# Substitutions in a minibinder directed at ComFB

The starting design is an 83-residue minibinder for the competence protein ComFB. It has no well-defined position on the target, so its contacts cannot be assigned. All structures and binding changes here come from computational assessment of predicted interfaces, not from measurement.

Target sequence: MAFIDSYNLENLANEAEHLVHDELGRQLESFQGEICLCNDCVVDMAAMALNTVKPLYRYSLLGTLWASSAMSDGAYAESVREAVSNAIEKVRKNPSHD

Starting design: SNMSKEEFKRKVVDRIVKKSKERGSEISSEENFRELIAGVTDGISEYPEEYLLSIEEVEAGGVRISKLHIKELLEIFKEVEND

Predicted starting complex, target first:
């Protein structure tokens, strides 16, 4: 019996996804300049940013509280901002559509 | 026992910090971690238990807490109340 047949991993979550999504929304809303906001470009920005930041996987209550505390750390928050900014610039210069 | 709201919160914070250390969690700022837990405790304490058990998630102290985790947190509350 394969591992994935014995266990439900549906609720295993990377809290960095919410942070990246929120920060990406914030930076795109305030972005001044030419940029494509189609789904392919925006999702690629999110993917690039998520591949850059330290993942915050959690499942349990204690893991969730730990991840939330880590997210409030200024150094981590800065790393998310930088990853998102860099991802926007990269996709802006080389759009994921076409 | 009828402990004060502030004593209850302090004991909940202490217990969660202890549990986190026992599982080997790397805590970069214990003071910030304690403040986060205190805010979650305050936020959860604003609701009746039966309401909390009926919802899929709640936001307390800036933390999204799922139904499963609400139950775990309430178990910790009961442990502290029974000390």
């Amino acid at each position: 019996m394969a591992f994935i047949d014995s266990y439900n991993l549906e609720n295993l979550a990377n809290e960095a996804e919410h942070l990246v999504h929120d920060e990406l929304g914030r930076q795109l809303e305030s972005f001044q300049g030419e940029i494509c906001l189609c789904n392919d470009c925006v999702v690629d920005m999110a993917a690039m940013a998520l591949n850059t930041v330290k993942p915050l996987y959690r499942y349990s209550l204690l893991g969730t509280l730990w991840a939330s505390s880590a997210m409030s750390d200024g150094a981590y928050a800065e790393s998310v901002r930088e990853a998102v900014s860099n991802a926007i610039e990269k996709v802006r210069k080389n759009p994921s559509h076409d | 026992s009828n402990m004060s709201k502030e004593e209850f919160k302090r004991k909940v914070v202490d217990r969660i910090v202890k549990k986190s250390k026992e599982r080997g969690s790397e805590i970069s700022s214990e003071e910030n971690f304690r403040e986060l837990i205190a805010g979650v405790t305050d936020g959860i304490s604003e609701y009746p238990e039966e309401y909390l058990l009926s919802i899929e998630e709640v936001e307390a102290g800036g933390v999204r807490i799922s139904k499963l985790h609400i139950k775990e947190l309430l178990e910790i509350f009961k442990e502290v109340e029974n000390d």

Substitutions are always in the binder. Each design is made from, and compared with, the incumbent, the highest-ranked design so far.

## F33T

F33T, in helix 2, ranks lower than the starting design. A large aromatic side chain becomes small and polar, but neither design is placed reliably enough for contacts to explain the loss.

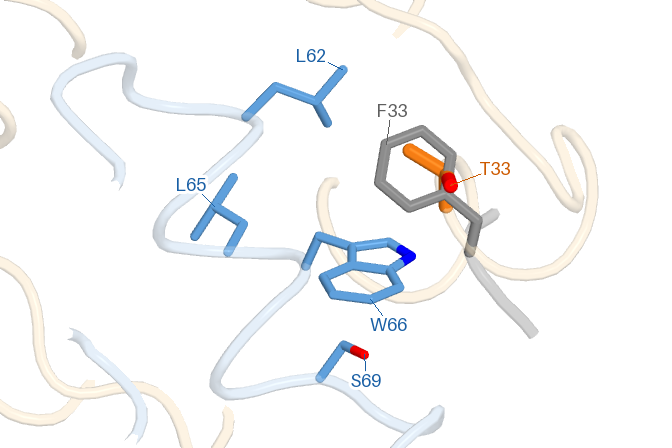
F33T beside target L62, L65, W66 and S69, with the old side chain gray, the new one orange and target residues blue. Dashes in these pictures mark polar contacts in a single prediction; the text goes by what most predictions agree on, which may be fewer bonds.

## I16L and H69S

Pairing I16L in helix 1 with H69S in helix 4 reduces predicted binding. The first reshapes a hydrophobic side chain and the second removes an imidazole ring. The binder's position remains uncertain, and their effects cannot be separated.

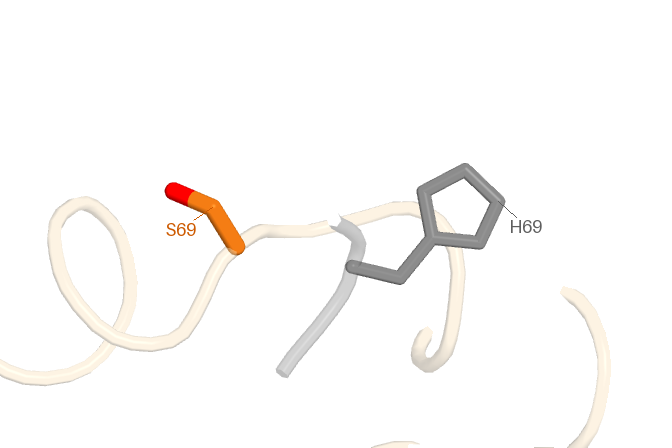
H69S, with the old binder laid onto the new pose and no target residue close enough to draw.

## S28P and H69S

With the loop substitution S28P alongside H69S, the design ranks lower. Proline restricts the backbone, but no defined interface emerges. H69S is common to this loss and the previous one, though it is never tested alone.

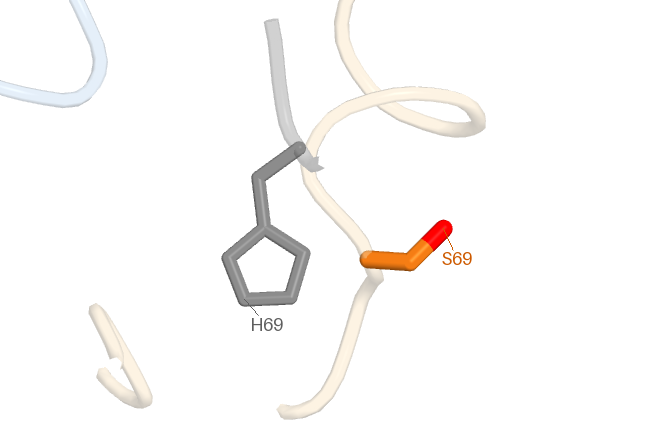
H69S, with the old binder superposed on the new pose and no target residue within drawing range.

## L36Y and L73K

L36Y in helix 2 and L73K in helix 4 together reduce predicted binding. One leucine becomes a bulkier aromatic and the other a charged residue. Without a dependable pose, the cause is unresolved.

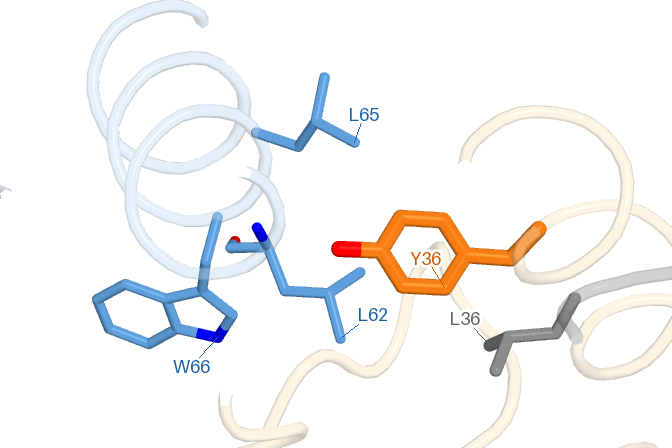
L36Y near target L62, L65 and W66, with the old binder laid onto the new pose.

## I16V and R23F

The helix 1 pair I16V and R23F ranks lower. Shortening the isoleucine and exchanging a positive charge for a phenyl ring leaves the placement unsettled, with no contacts to interpret.

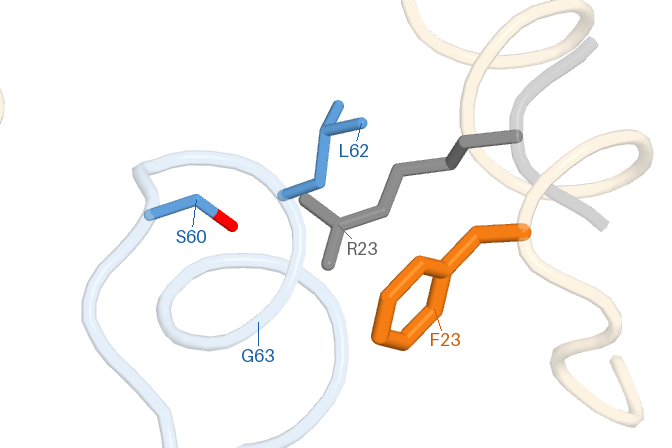
R23F with target S60, L62 and G63.

## S25Y

S25Y, in a loop, greatly improves predicted binding. The binder now adopts a defined pose, in which Y25 lies against target L62, G63 and W66 and hydrogen-bonds to the backbone of target G63. Glycine leaves room on a helix surface, and the ring plausibly fills that space between larger hydrophobic neighbours, anchoring the binder. This design becomes the incumbent.

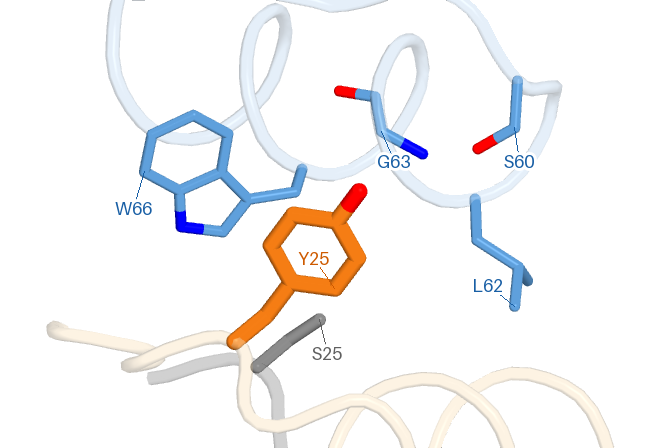
S25Y with target S60, L62, G63 and W66.

## K19Y and F33K

Combining K19Y in helix 1 with F33K ranks far lower. In the incumbent, K19 rests on target L62, and F33 covers target L65, W66 and S69. The variant loses its defined pose. A charge on the largely hydrophobic patch beneath F33 is a likely cost, although K19Y may contribute.

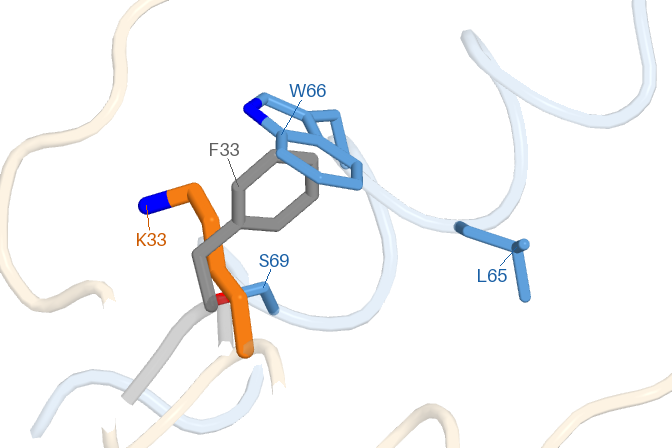
F33K with target L65, W66 and S69.

## Y25E and L73V

Y25E with L73V sharply reduces predicted binding, and the binder can no longer be placed reliably. Glutamate substitutes a negative charge for the ring that lay against target L62, G63 and W66, while valine shortens the side chain that reached target L61. Both could weaken hydrophobic packing.

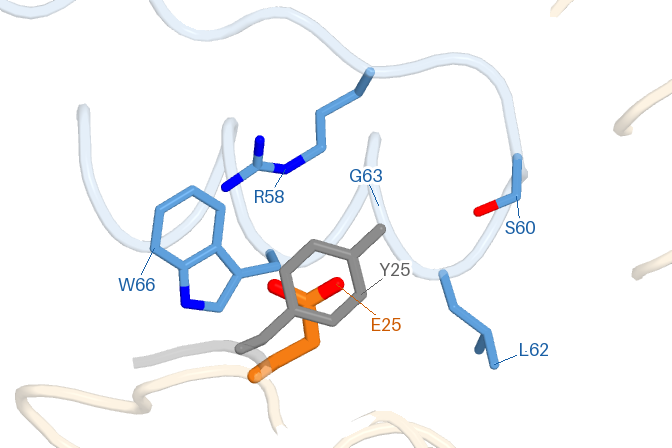
Y25E with target R58, S60, L62, G63 and W66.

## F33M and V63Y

The design carrying F33M and, in strand 2, V63Y ranks lower. M33 retains target L65 and S69 and forms a backbone hydrogen bond to the latter, but loses target W66. Y63 meets target S68 as valine did. Binder N32 gains hydrogen bonds to target S69 and S72, whereas Y25 loses its bond to target G63. The new polar contacts apparently do not compensate for the losses.

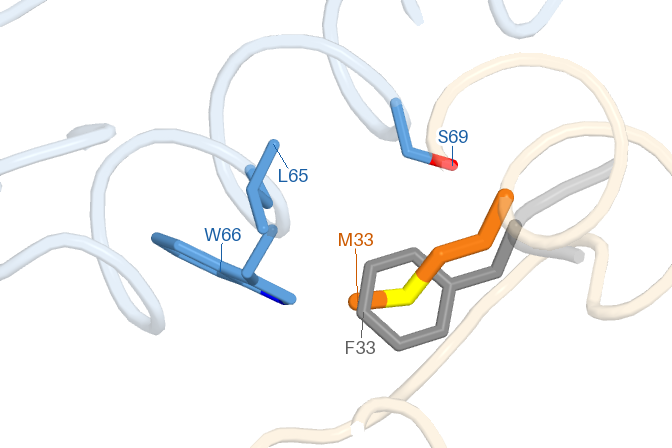
F33M with target L65, W66 and S69.

## R64D and I76P

R64D in strand 2 and I76P in helix 4 reduce predicted binding severely. The original residues only graze target T64 and L61, respectively, yet the defined pose disappears. Such marginal contacts explain little. Proline may disrupt helix 4, or the charge reversal may be unfavorable.

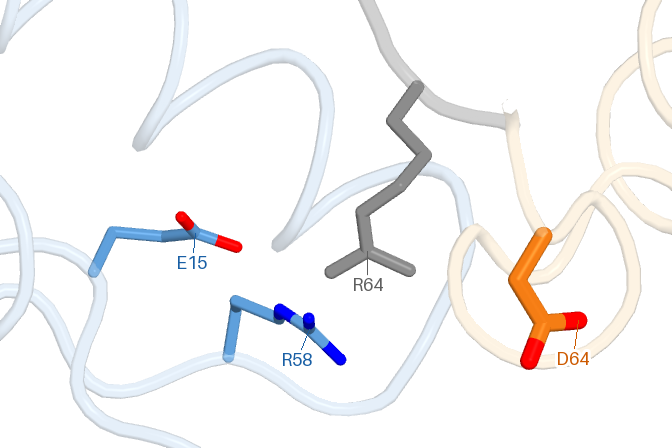
R64D near target E15 and R58, with the variant laid onto the earlier design's pose.

## R64Q

R64Q leaves predicted binding essentially unchanged. Glutamine, like arginine, only brushes target T64. Binder S28 gains a hydrogen bond to target D73, and V63 loses its packing against target S68. The positive charge appears dispensable, and the incumbent stays.

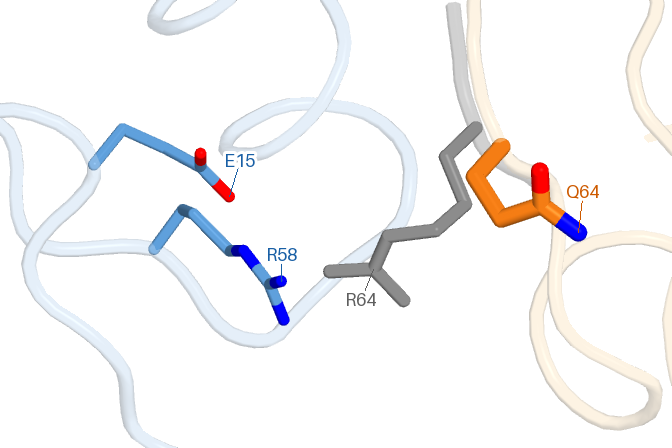
R64Q with target E15 and R58.

## I16L and E72D

With I16L and the helix 4 substitution E72D, the design ranks about level with the incumbent. L16 preserves the contact with target L65. The shorter D72 still sits against target L61 but no longer hydrogen-bonds to its backbone, suggesting that this bond is not essential. Neither substitution is kept.

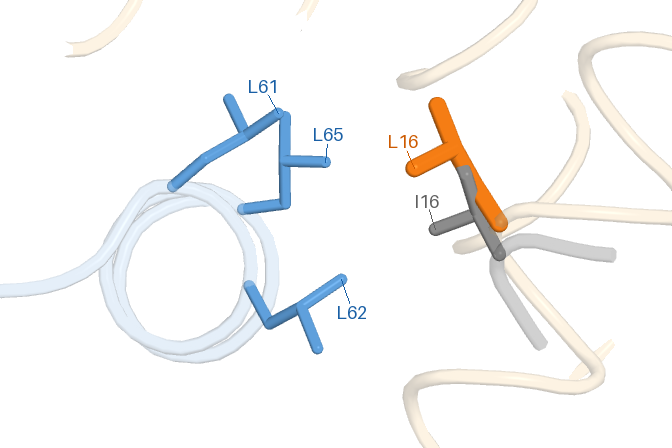
I16L with target L61, L62 and L65.

## F33V

F33V alone ranks far lower. Where phenylalanine spans target L65, W66 and S69, valine scarcely reaches even the serine, and binder I16 also loses its contact with target L65. A small branched side chain seems unable to cover this face of the target helix.

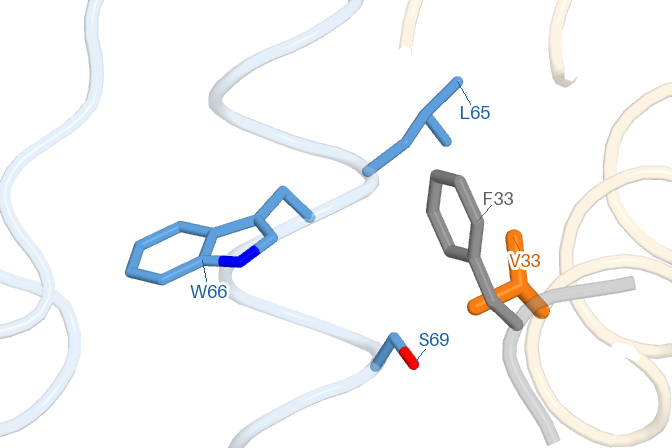
F33V with target L65, W66 and S69.

## E26D and S28M

The loop substitutions E26D and S28M improve predicted binding. D26 keeps the backbone hydrogen bond to target W66 and adds packing and a salt bridge with target K54. Whereas S28 only skimmed target D73, M28 settles against target K54, A70, D73 and Y76. Binder F33 also gains a backbone hydrogen bond to target S69, while V63 loses target S68. Charge pairing and the wider packing surface may both help, and both substitutions pass into the new incumbent.

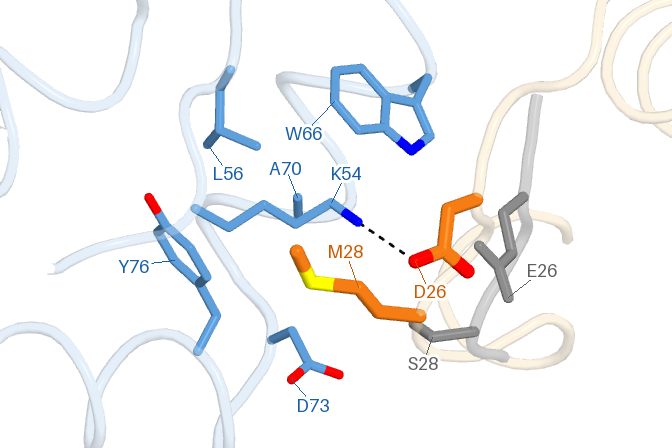
S28M and E26D with target K54, L56, W66, A70, D73 and Y76.

## M28Q and E72G

M28Q together with E72G ranks lower. The polar Q28 keeps only glancing contact with target K54 and D73, and G72 gives up the hydrogen bond and most of the packing with target L61. Binder D26 also stops packing against target K54, although H69 gains target T64. Thinner packing at either substituted site could account for the result.

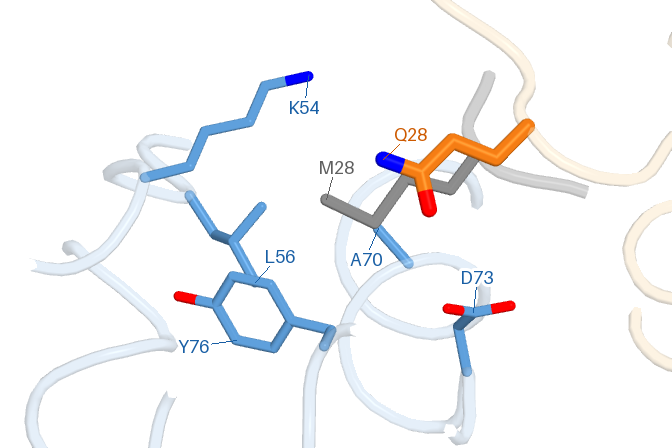
M28Q with target K54, L56, A70, D73 and Y76.

## I65L and E72Q

I65L in strand 2, combined with E72Q, ranks higher. L65 lightly touches target L61, where isoleucine had no consistent contact. Q72 preserves glutamate's packing and hydrogen bond with target L61, without the charge. Elsewhere, binder V63 regains target S68 and L68 meets target Y59 and S60, while Y25 loses its hydrogen bond to target G63. The benefit may reflect a subtle reseating of the binder. Both substitutions are carried forward.

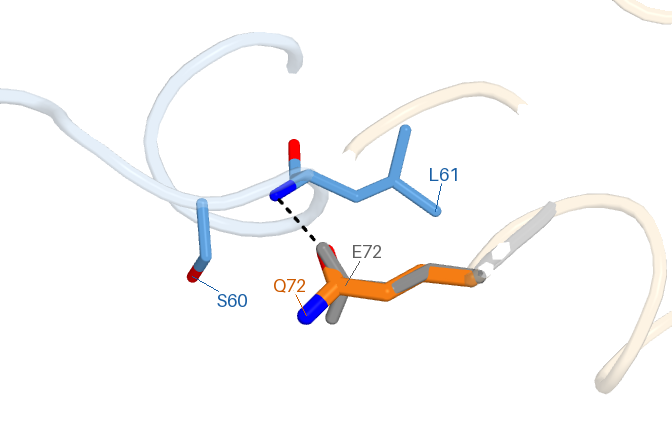
E72Q with target S60 and L61.

## S20E

S20E, in helix 1, greatly reduces predicted binding. Serine makes only faint contact with target L62, but with glutamate the binder has no reliable pose. There may be too little room for a longer, charged side chain beside that leucine.

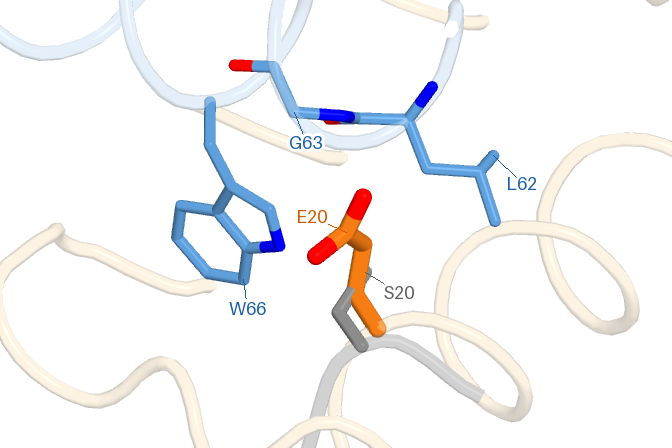
S20E with target L62, G63 and W66.

## Y25V and M28L

Introducing Y25V and M28L gives a design that ranks far lower. V25 retains target W66 but loses target L62 and G63, and L28 retains target A70, D73 and Y76 but loses target K54. Binder R23 picks up target L62, while L36 and L68 lose target S69 and S60, respectively. Removal of the tyrosine ring is probably important, given the effect of S25Y, but is not isolated here.

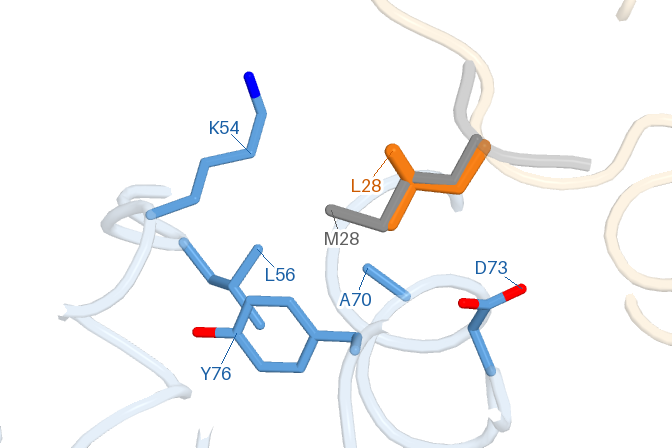
M28L with target K54, L56, A70, D73 and Y76.

## K19G and Q72F

With K19G and Q72F, predicted binding is reduced. G19 hardly reaches target L62, against which lysine rested, and glycine may also loosen helix 1. F72 still contacts target L61 but cannot hydrogen-bond to its backbone, and binder L68 loses target S60. Either substitution could be responsible.

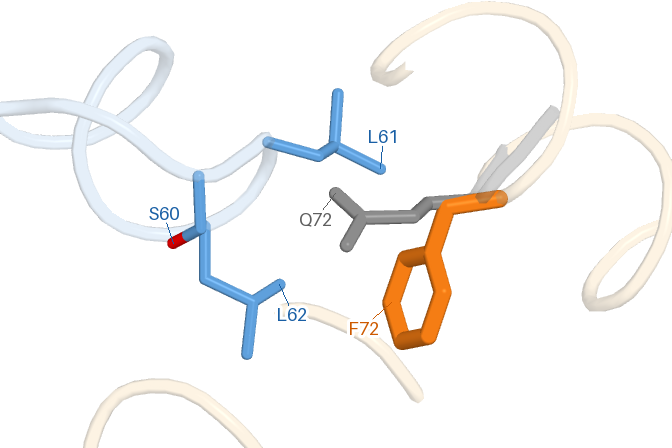
Q72F with target S60, L61 and L62.

## The final design and its interface

The highest-ranked design carries S25Y, E26D, S28M, I65L and E72Q. It ranks far higher than the starting design and has a confidently predicted interface.

Final design: SNMSKEEFKRKVVDRIVKKSKERGYDIMSEENFRELIAGVTDGISEYPEEYLLSIEEVEAGGVRLSKLHIKQLLEIFKEVEND

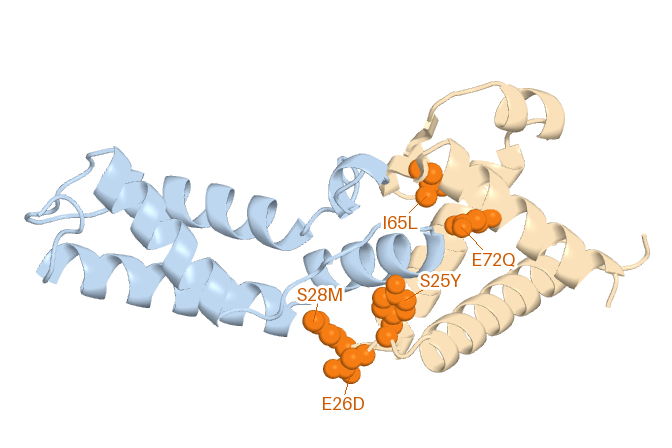
The final complex, with the target pale blue, the binder pale orange and side chains that differ from the start as orange spheres.

The predictions favor a binder that covers the largely hydrophobic helical surface from target L61 to A70. Aromatic side chains at binder positions 25 and 33 have the clearest support: tyrosine against target L62, G63 and W66, and phenylalanine across target L65, W66 and S69. The tyrosine's packing persists in the final design without its hydrogen bond. Nearby, aspartate at 26 and methionine at 28 are favored as a pair, supplying a salt bridge to target K54 and flexible packing out to target Y76.

Around these, aliphatic binder residues I16, L36, V63, L68 and L73 provide further packing, and K19 rests against target L62. Positions 69 and 72 hold side chains that both pack and hydrogen-bond: H69 bonds to target T64 and the backbone of target Y59, and Q72 to the backbone of target L61.

The predictions disfavor small or charged residues at binder positions 25 and 33, and glutamate in place of the small serine at 20. On the weaker evidence of paired substitutions, they also argue against replacing M28 with glutamine or leucine, and against glycine or proline in the helices that face the target.